A nanobody against bacterial cyclic pyranopterin monophosphate synthase

Target sequence: MSADFTHLDNREHPRMVDVSHKAITERKAVAQAVIRLGQELFELLKEEGSTSKGPVFQTAIIAGIQGAKKASEIIPMCHPLPLSGVEIETELADGLAVLTATVRTTGKTGVEMEALTAASVAALTLYDMCKSVTKGMVIESVHLIHKSGGKSGDYNSASFHQKTNSPGHEDSPPQISNSQNTTPLA

Starting nanobody sequence: QVKLQQSGGGLVQPGGSLRLSCAASESVRNILNKGWYRQAPGNQRELVATIYVGGSTDYADSVKGRFTISRDNAKNTVYLQMNNLEPGDTAVYYCNLLVESPAGRPENYWGQGTQVTVSS

A model of the two together, with the target as the first chain:
Amino acid sequence: MSADFTHLDNREHPRMVDVSHKAITERKAVAQAVIRLGQELFELLKEEGSTSKGPVFQTAIIAGIQGAKKASEIIPMCHPLPLSGVEIETELADGLAVLTATVRTTGKTGVEMEALTAASVAALTLYDMCKSVTKGMVIESVHLIHKSGGKSGDYNSASFHQKTNSPGHEDSPPQISNSQNTTPLA
Amino acid sequence: QVKLQQSGGGLVQPGGSLRLSCAASESVRNILNKGWYRQAPGNQRELVATIYVGGSTDYADSVKGRFTISRDNAKNTVYLQMNNLEPGDTAVYYCNLLVESPAGRPENYWGQGTQVTVSS
């Protein structure tokens, strides 16, 4: 039996999931945003690192950090969480800007939405800072890379009998689905 | 067709060291991350270490300070140096590339798996 949508109740109405029973743990999530820059902008950013809107990457990093902090204000069903760390790294490679957001908390829910929001806001800010050079940039993907710390199910003293054959975890490692040949990239 | 060929596993005593290698059959464009995952019997596959395109790295808490990911781009190879191995490190280790596809989304490529056994 597959799980239903967790942010819908039994009547399929939206809800913010009750996590009052979950254990407080250290939690981390990493997300990446990938922006295709076009050759002109890519070369410009390699050489100078700024535009007329000021330091391009520094501004994107600051915006992404704010995005992580404001995720529950933007994503309606996200729980508000006190974040213990937000880091955003920027990298240029192969005509791309790659923005990597790492978010940490100690709490009852994971921080994957905070990491995704941070990467997304950083990418939008990079677009805004660079749009005078080109409007042909494409934010190609925003992808969750890693999360940790949310492996146990609900916790309370009465649940010591909870089934060990009912896997309840929030961390899902990547599927082992690429056992077949993969088409090479050009 | 990119193939990921792994080597370097085996049986080792606690406290020992192993170095895993993963070679791509050809150069791959638009790699976002290279990584190592592991799966013990009865468990889900878990991230061990990743190296991002710019060279920064990240590790699972359980292996920090003991394992080191590295790469050799000229040889299309990624490595995992595993020191101070513990019985809890026993698993099949898989190398992974995360690649931005021409369709504009991340796609995973996996190696065949390498058994690592740490036994007393």

The site on the synthase is a run of β-strands and nearby loops. It mixes hydrophobic side chains (Val34, Leu96, Val98) with charged ones (Lys28, Glu89, Glu91, Asp94, Glu140), and all three nanobody CDRs and some framework residues reach it. Residues are numbered sequentially along each chain, not by an antibody scheme. Every structure and binding effect described here is computed, not measured.

Candidate 1. D58E lengthens the binder's Asp58, a CDR2 residue that forms a salt bridge with target Lys28. In this model, the mutation leaves the binder far worse at binding than the starting design, which remains the running best. No reliable pose emerges. Since the charge is unchanged, the salt bridge may depend on the shorter reach of aspartate.

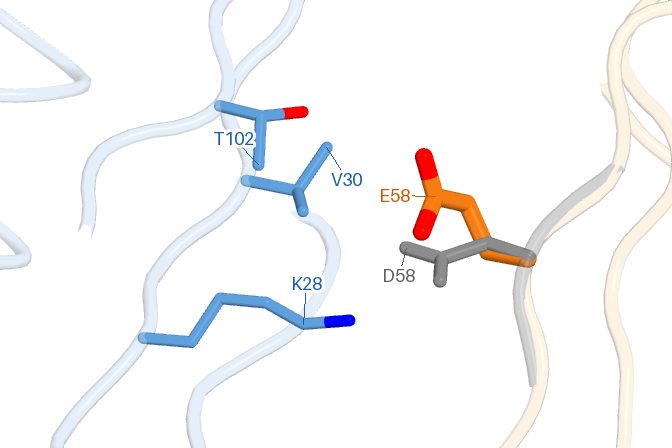
D58E laid onto the earlier pose near target Lys28, Val30 and Thr102, with the old side chain gray, the new one orange and target residues blue. These views use one predicted model apiece and draw its polar contacts as dashes; the description keeps to bonds found in a majority of the models.

Candidate 2. L98I alters the binder's Leu98 in CDR3, which only grazes target Gln32, His143 and Ile145. Predicted engagement of the target wanes sharply, and the mutation is dropped. The model cannot place the variant with confidence. Such light contacts explain little, but isoleucine branches next to the backbone and may disturb the base of the loop.

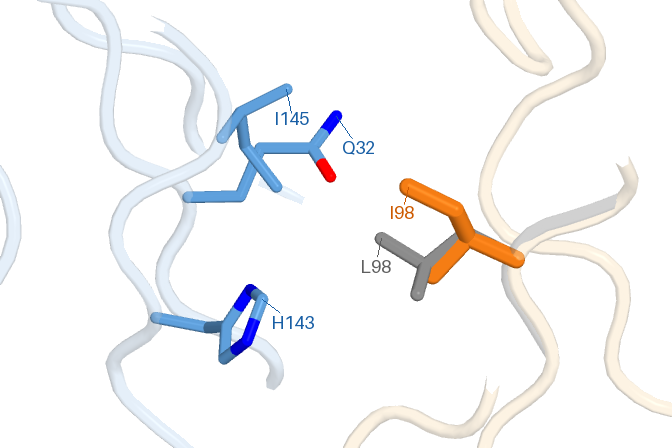
L98I laid onto the earlier pose, with target Gln32, His143 and Ile145.

Candidate 3. L98N puts a polar amide at the same position, where leucine brushes target Gln32, His143 and Ile145. The computed consequence is strengthened binding, and this becomes the running best. The pose shifts, yet Asn98 grazes the same residues, so its contacts do not account for the gain. Asparagine keeps leucine's branching pattern, unlike isoleucine, and may better suit the partly polar surroundings.

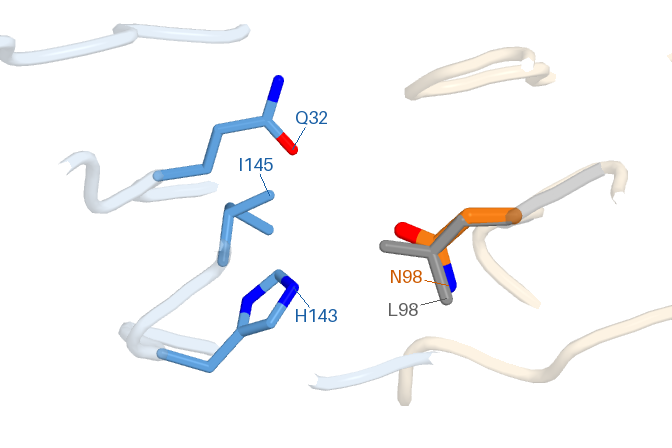
L98N with the old binder laid onto the new pose, beside target Gln32, His143 and Ile145.

Candidate 4. Y109S removes the ring of the binder's Tyr109 in CDR3, which rests against target Asn165. The variant is predicted to roughly preserve affinity and is not carried forward. Ser109 has no lasting contact. In a shifted pose, binder Arg29 picks up packing and a hydrogen bond to the backbone of target Asp94, but nears the like-charged Arg36. Packing on target Leu96, Val34 and His146 by binder Asn30, Leu32 and Leu47 is lost. These changes may cancel out.

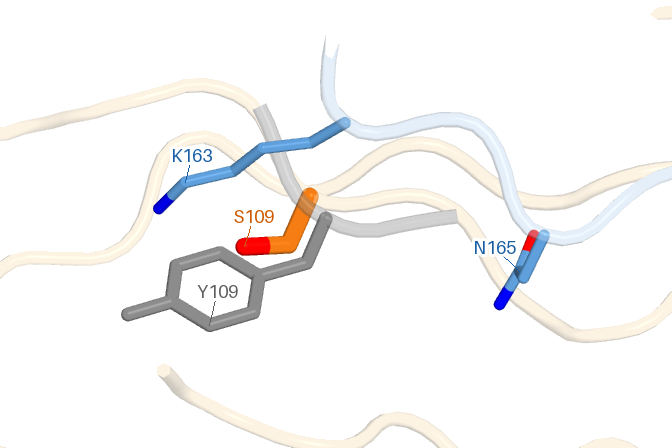
Y109S with target Lys163 and Asn165.

Candidate 5. V53G strips the side chain from the binder's Val53 in CDR2, which packs against target Glu91 and Val98. Modelled binding worsens greatly, and the running best stands. No dependable complex is found. Glycine presumably leaves a gap over Val98 and may also loosen the loop.

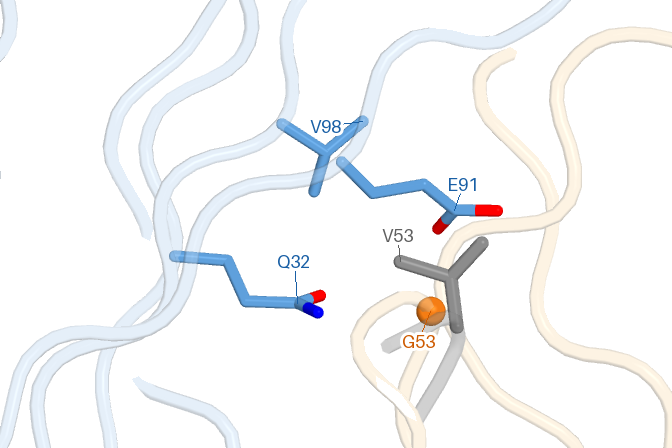
V53G with target Gln32, Glu91 and Val98.

Candidate 6. S56G removes the hydroxyl of the binder's Ser56, a CDR2 residue hydrogen-bonded to target Glu89. Given this mutation, the model expects much diminished binding, so serine stays. The variant has no well-defined pose. A hydroxyl is a good donor to a carboxylate, and losing it is the likely cost, though added flexibility could contribute.

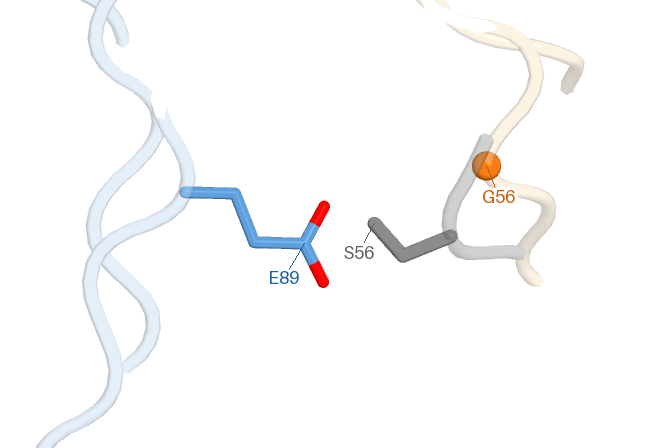
S56G with target Glu89.

Candidate 7. G55L+N108R enlarges two binder residues: Gly55 in CDR2, which skims target Glu89, and Asn108 in CDR3, which packs on target Ala158. The pair appears to leave the binder far worse at binding in the model, and neither mutation is kept. No trustworthy pose results. Leucine might strain a turn that needs glycine, or arginine might fit poorly by Ala158, but the effects cannot be separated.

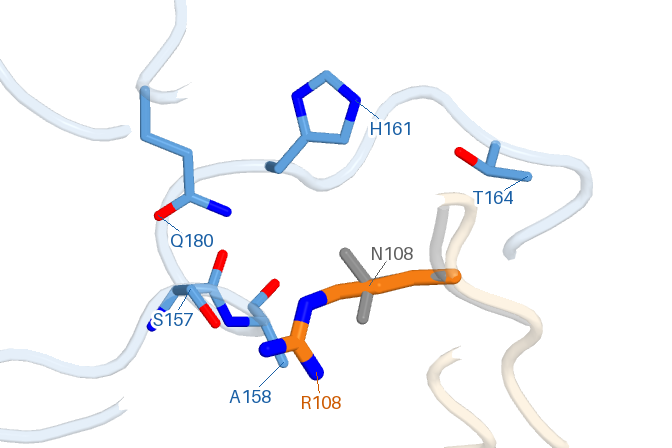
N108R laid onto the earlier pose, with target Ser157, Ala158 and His161.

Candidate 8. V53T swaps a methyl for a hydroxyl on the binder's Val53, which lies against target Glu91 and Val98. Computed engagement falls steeply, and valine is retained. Again the model settles on no clear pose. Threonine has nearly the shape of valine, so together with V53G this suggests that the position needs nonpolar bulk.

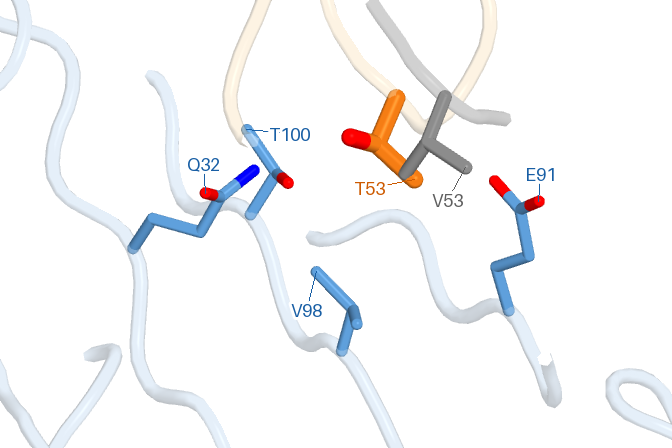
V53T with target Gln32, Glu91, Val98 and Thr100.

Candidate 9. E100Q neutralizes the binder's Glu100 in CDR3, which packs on target Val34 and Leu96 but sits near the like-charged Glu140. The predicted consequence is stronger binding, making this the running best. Gln100 keeps the packing and hydrogen-bonds to target Glu140 and Ser141, so the amide probably turns a repulsion into an attraction at the same reach. As the pose shifts, binder Arg29 settles against target Asp94, and the backbone of binder Leu32 replaces Asn33 in hydrogen-bonding to target Gln32.

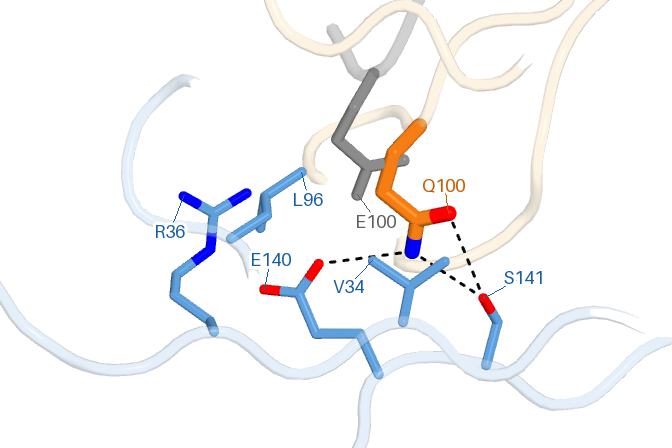
E100Q with target Val34, Leu96, Glu140 and Ser141.

Candidate 10. R29H+Q100Y changes the binder's Arg29 in CDR1, now salt-bridged to target Asp94, and Gln100, which packs on Val34 and Leu96 and bonds to Glu140 and Ser141. The model classes the variant as affinity-lowering, and it is set aside. In the altered pose, His29 hardly reaches Asp94, as might be expected of a shorter, mostly neutral side chain. Tyr100 packs on Val34 and Glu140 and keeps the Glu140 hydrogen bond, but loses Leu96 and Ser141. Either mutation could be responsible.

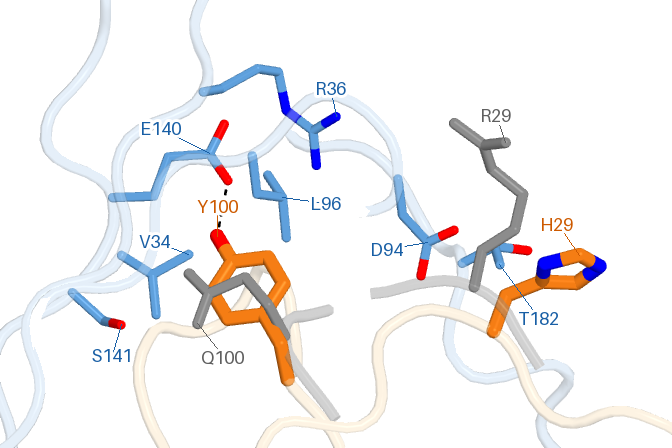
R29H+Q100Y with target Val34, Asp94, Leu96, Glu140 and Ser141.

Candidate 11. G54N+Y109F alters the binder's Gly54 in CDR2, in faint contact with target Glu89 and Glu91, and Tyr109, which by now has no consistent target contact. Predicted binding worsens greatly, leaving the running best unchanged. No pose can be trusted. Position 109 tolerated serine earlier, so suspicion falls on Asn54 crowding the turn, although that mutation is not tested alone.

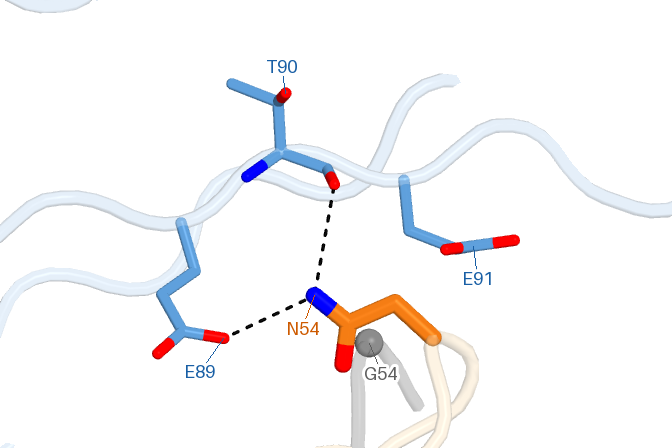
G54N with target Glu89, Thr90 and Glu91.

Candidate 12. R29Y places an aromatic ring at the binder's Arg29, which packs on target Asp94 and forms a salt bridge with it. The model expects greatly diminished binding, and arginine stays. The complex is left unresolved. Tyrosine cannot supply the positive charge, and this result, consistent with the histidine variant, suggests that the salt bridge matters.

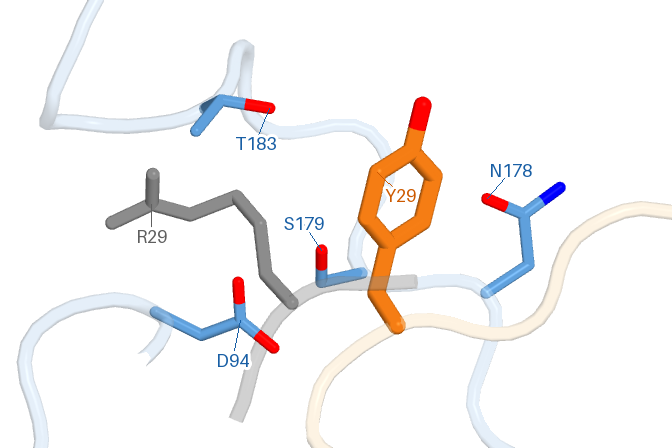
R29Y with target Asp94, Asn178, Ser179 and Thr183.

Candidate 13. N30G+N108Y changes the binder's Asn30 in CDR1, which packs on target Leu96 and hydrogen-bonds through its backbone to Asp94, and Asn108, which rests on target Ala158. In this model, the pair appears to leave the binder better at binding, and it becomes the running best. The pose shifts, and Gly30 gives up Leu96 while keeping the backbone bond. Tyr108 hydrogen-bonds to target Ser157 and packs on Ser157, Ala158 and His161. A broad ring with a polar tip plausibly suits this short helix better than asparagine or the charged arginine tried earlier, but no variant isolates either mutation.

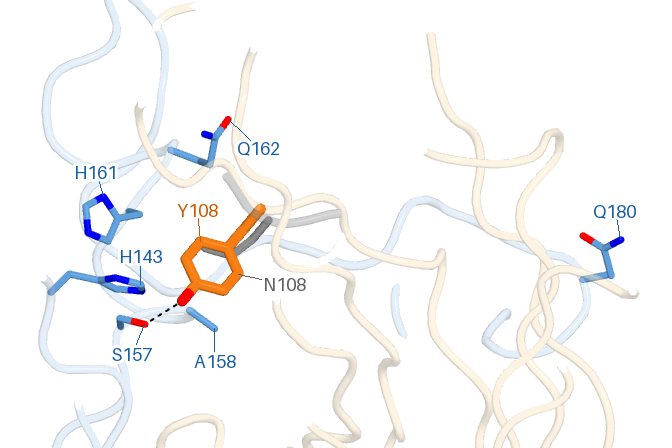
N108Y with target Ser157, Ala158 and His161.

Candidate 14. S56N+Q100S alters the binder's Ser56, whose backbone and side chain now both bond to target Glu89, and Gln100, which spans Val34, Leu96, Glu140 and Ser141. Modelled engagement wanes sharply, and both mutations are discarded. In a shifted pose, Asn56 packs on Glu89 and hydrogen-bonds to it, but the backbone bond is gone. Ser100 seems too short: it just brushes Val34 and Leu96 and loses glutamine's hydrogen bonds. Binder Pro106 also lifts off target Ser141. Both mutations may contribute.

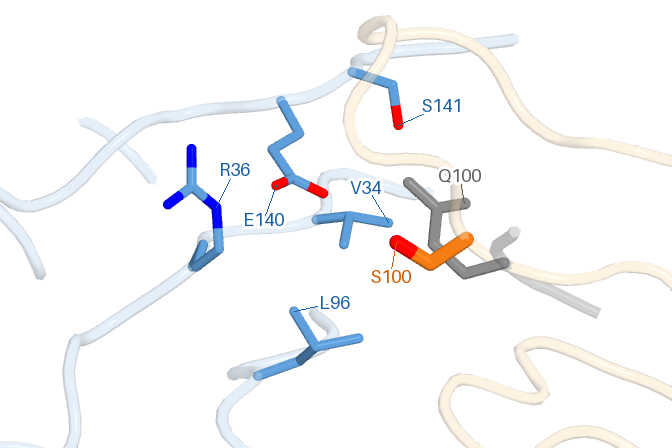
Q100S with target Val34, Leu96, Glu140 and Ser141.

Candidate 15. G54P puts a rigid ring at the binder's Gly54, which lightly touches target Glu89 and Glu91. The computed consequence is weakened binding, so glycine remains. Pro54 packs on both glutamates, but the pose moves and binder Ser56 loses its backbone bond to Glu89. As the Asn54 variant also hints, this turn may need glycine's small size and freedom more than extra contact.

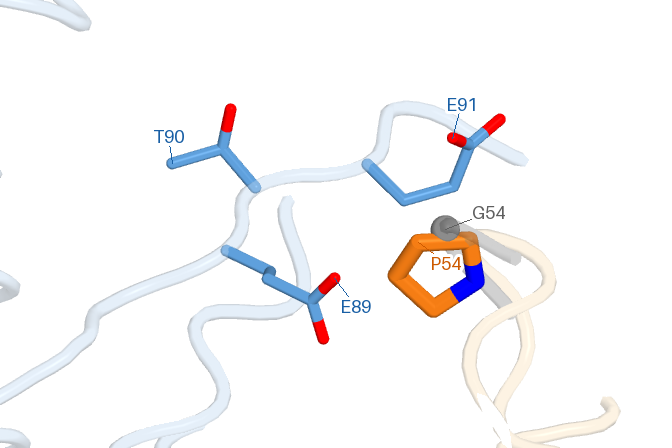
G54P with target Glu89, Thr90 and Glu91.

The best design overall is candidate 13, which carries N30G+L98N+E100Q+N108Y. It is predicted to bind far better than the starting nanobody, with moderate confidence in the interface.

Final sequence: QVKLQQSGGGLVQPGGSLRLSCAASESVRGILNKGWYRQAPGNQRELVATIYVGGSTDYADSVKGRFTISRDNAKNTVYLQMNNLEPGDTAVYYCNLNVQSPAGRPEYYWGQGTQVTVSS

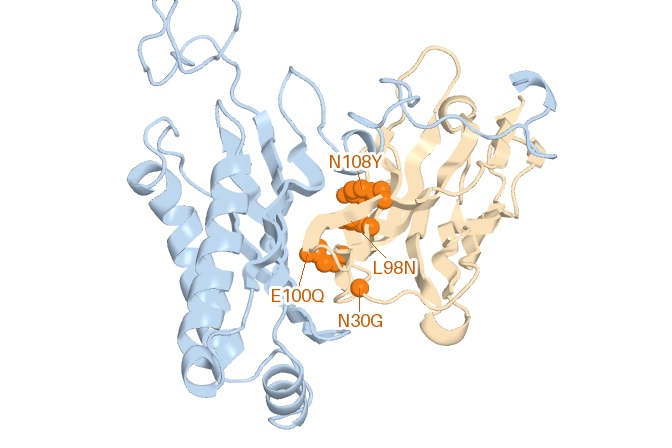
The final complex, with the target pale blue, the binder pale orange and the side chains that differ from the start as orange spheres.

The predictions favor leaving the binder's CDR2 as it is: nonpolar Val53 against target Val98 and Glu91, small Ser56 bonding to Glu89, short Asp58 facing Lys28, and glycine at 54 and perhaps 55. In CDR1 they favor a long, positive Arg29 and a backbone hydrogen bond from position 30, both directed at target Asp94. Binder Leu32 and Tyr52 cover the hydrophobic strand surface, though neither is varied here.

In CDR3 the model prefers asparagine at 98 and a neutral glutamine at 100, long enough to lie on target Val34 and Leu96 while bonding to Glu140 and Ser141. Tyrosine at 108 against the Ser157–Ala158 helix is promising, with the credit possibly shared with Gly30, and position 109 looks permissive. The predictions argue against a negative charge beside target Glu140, isoleucine at binder position 98, a polar or missing side chain at 53, loss of the charge at 29, and even modest changes to the CDR2 turn.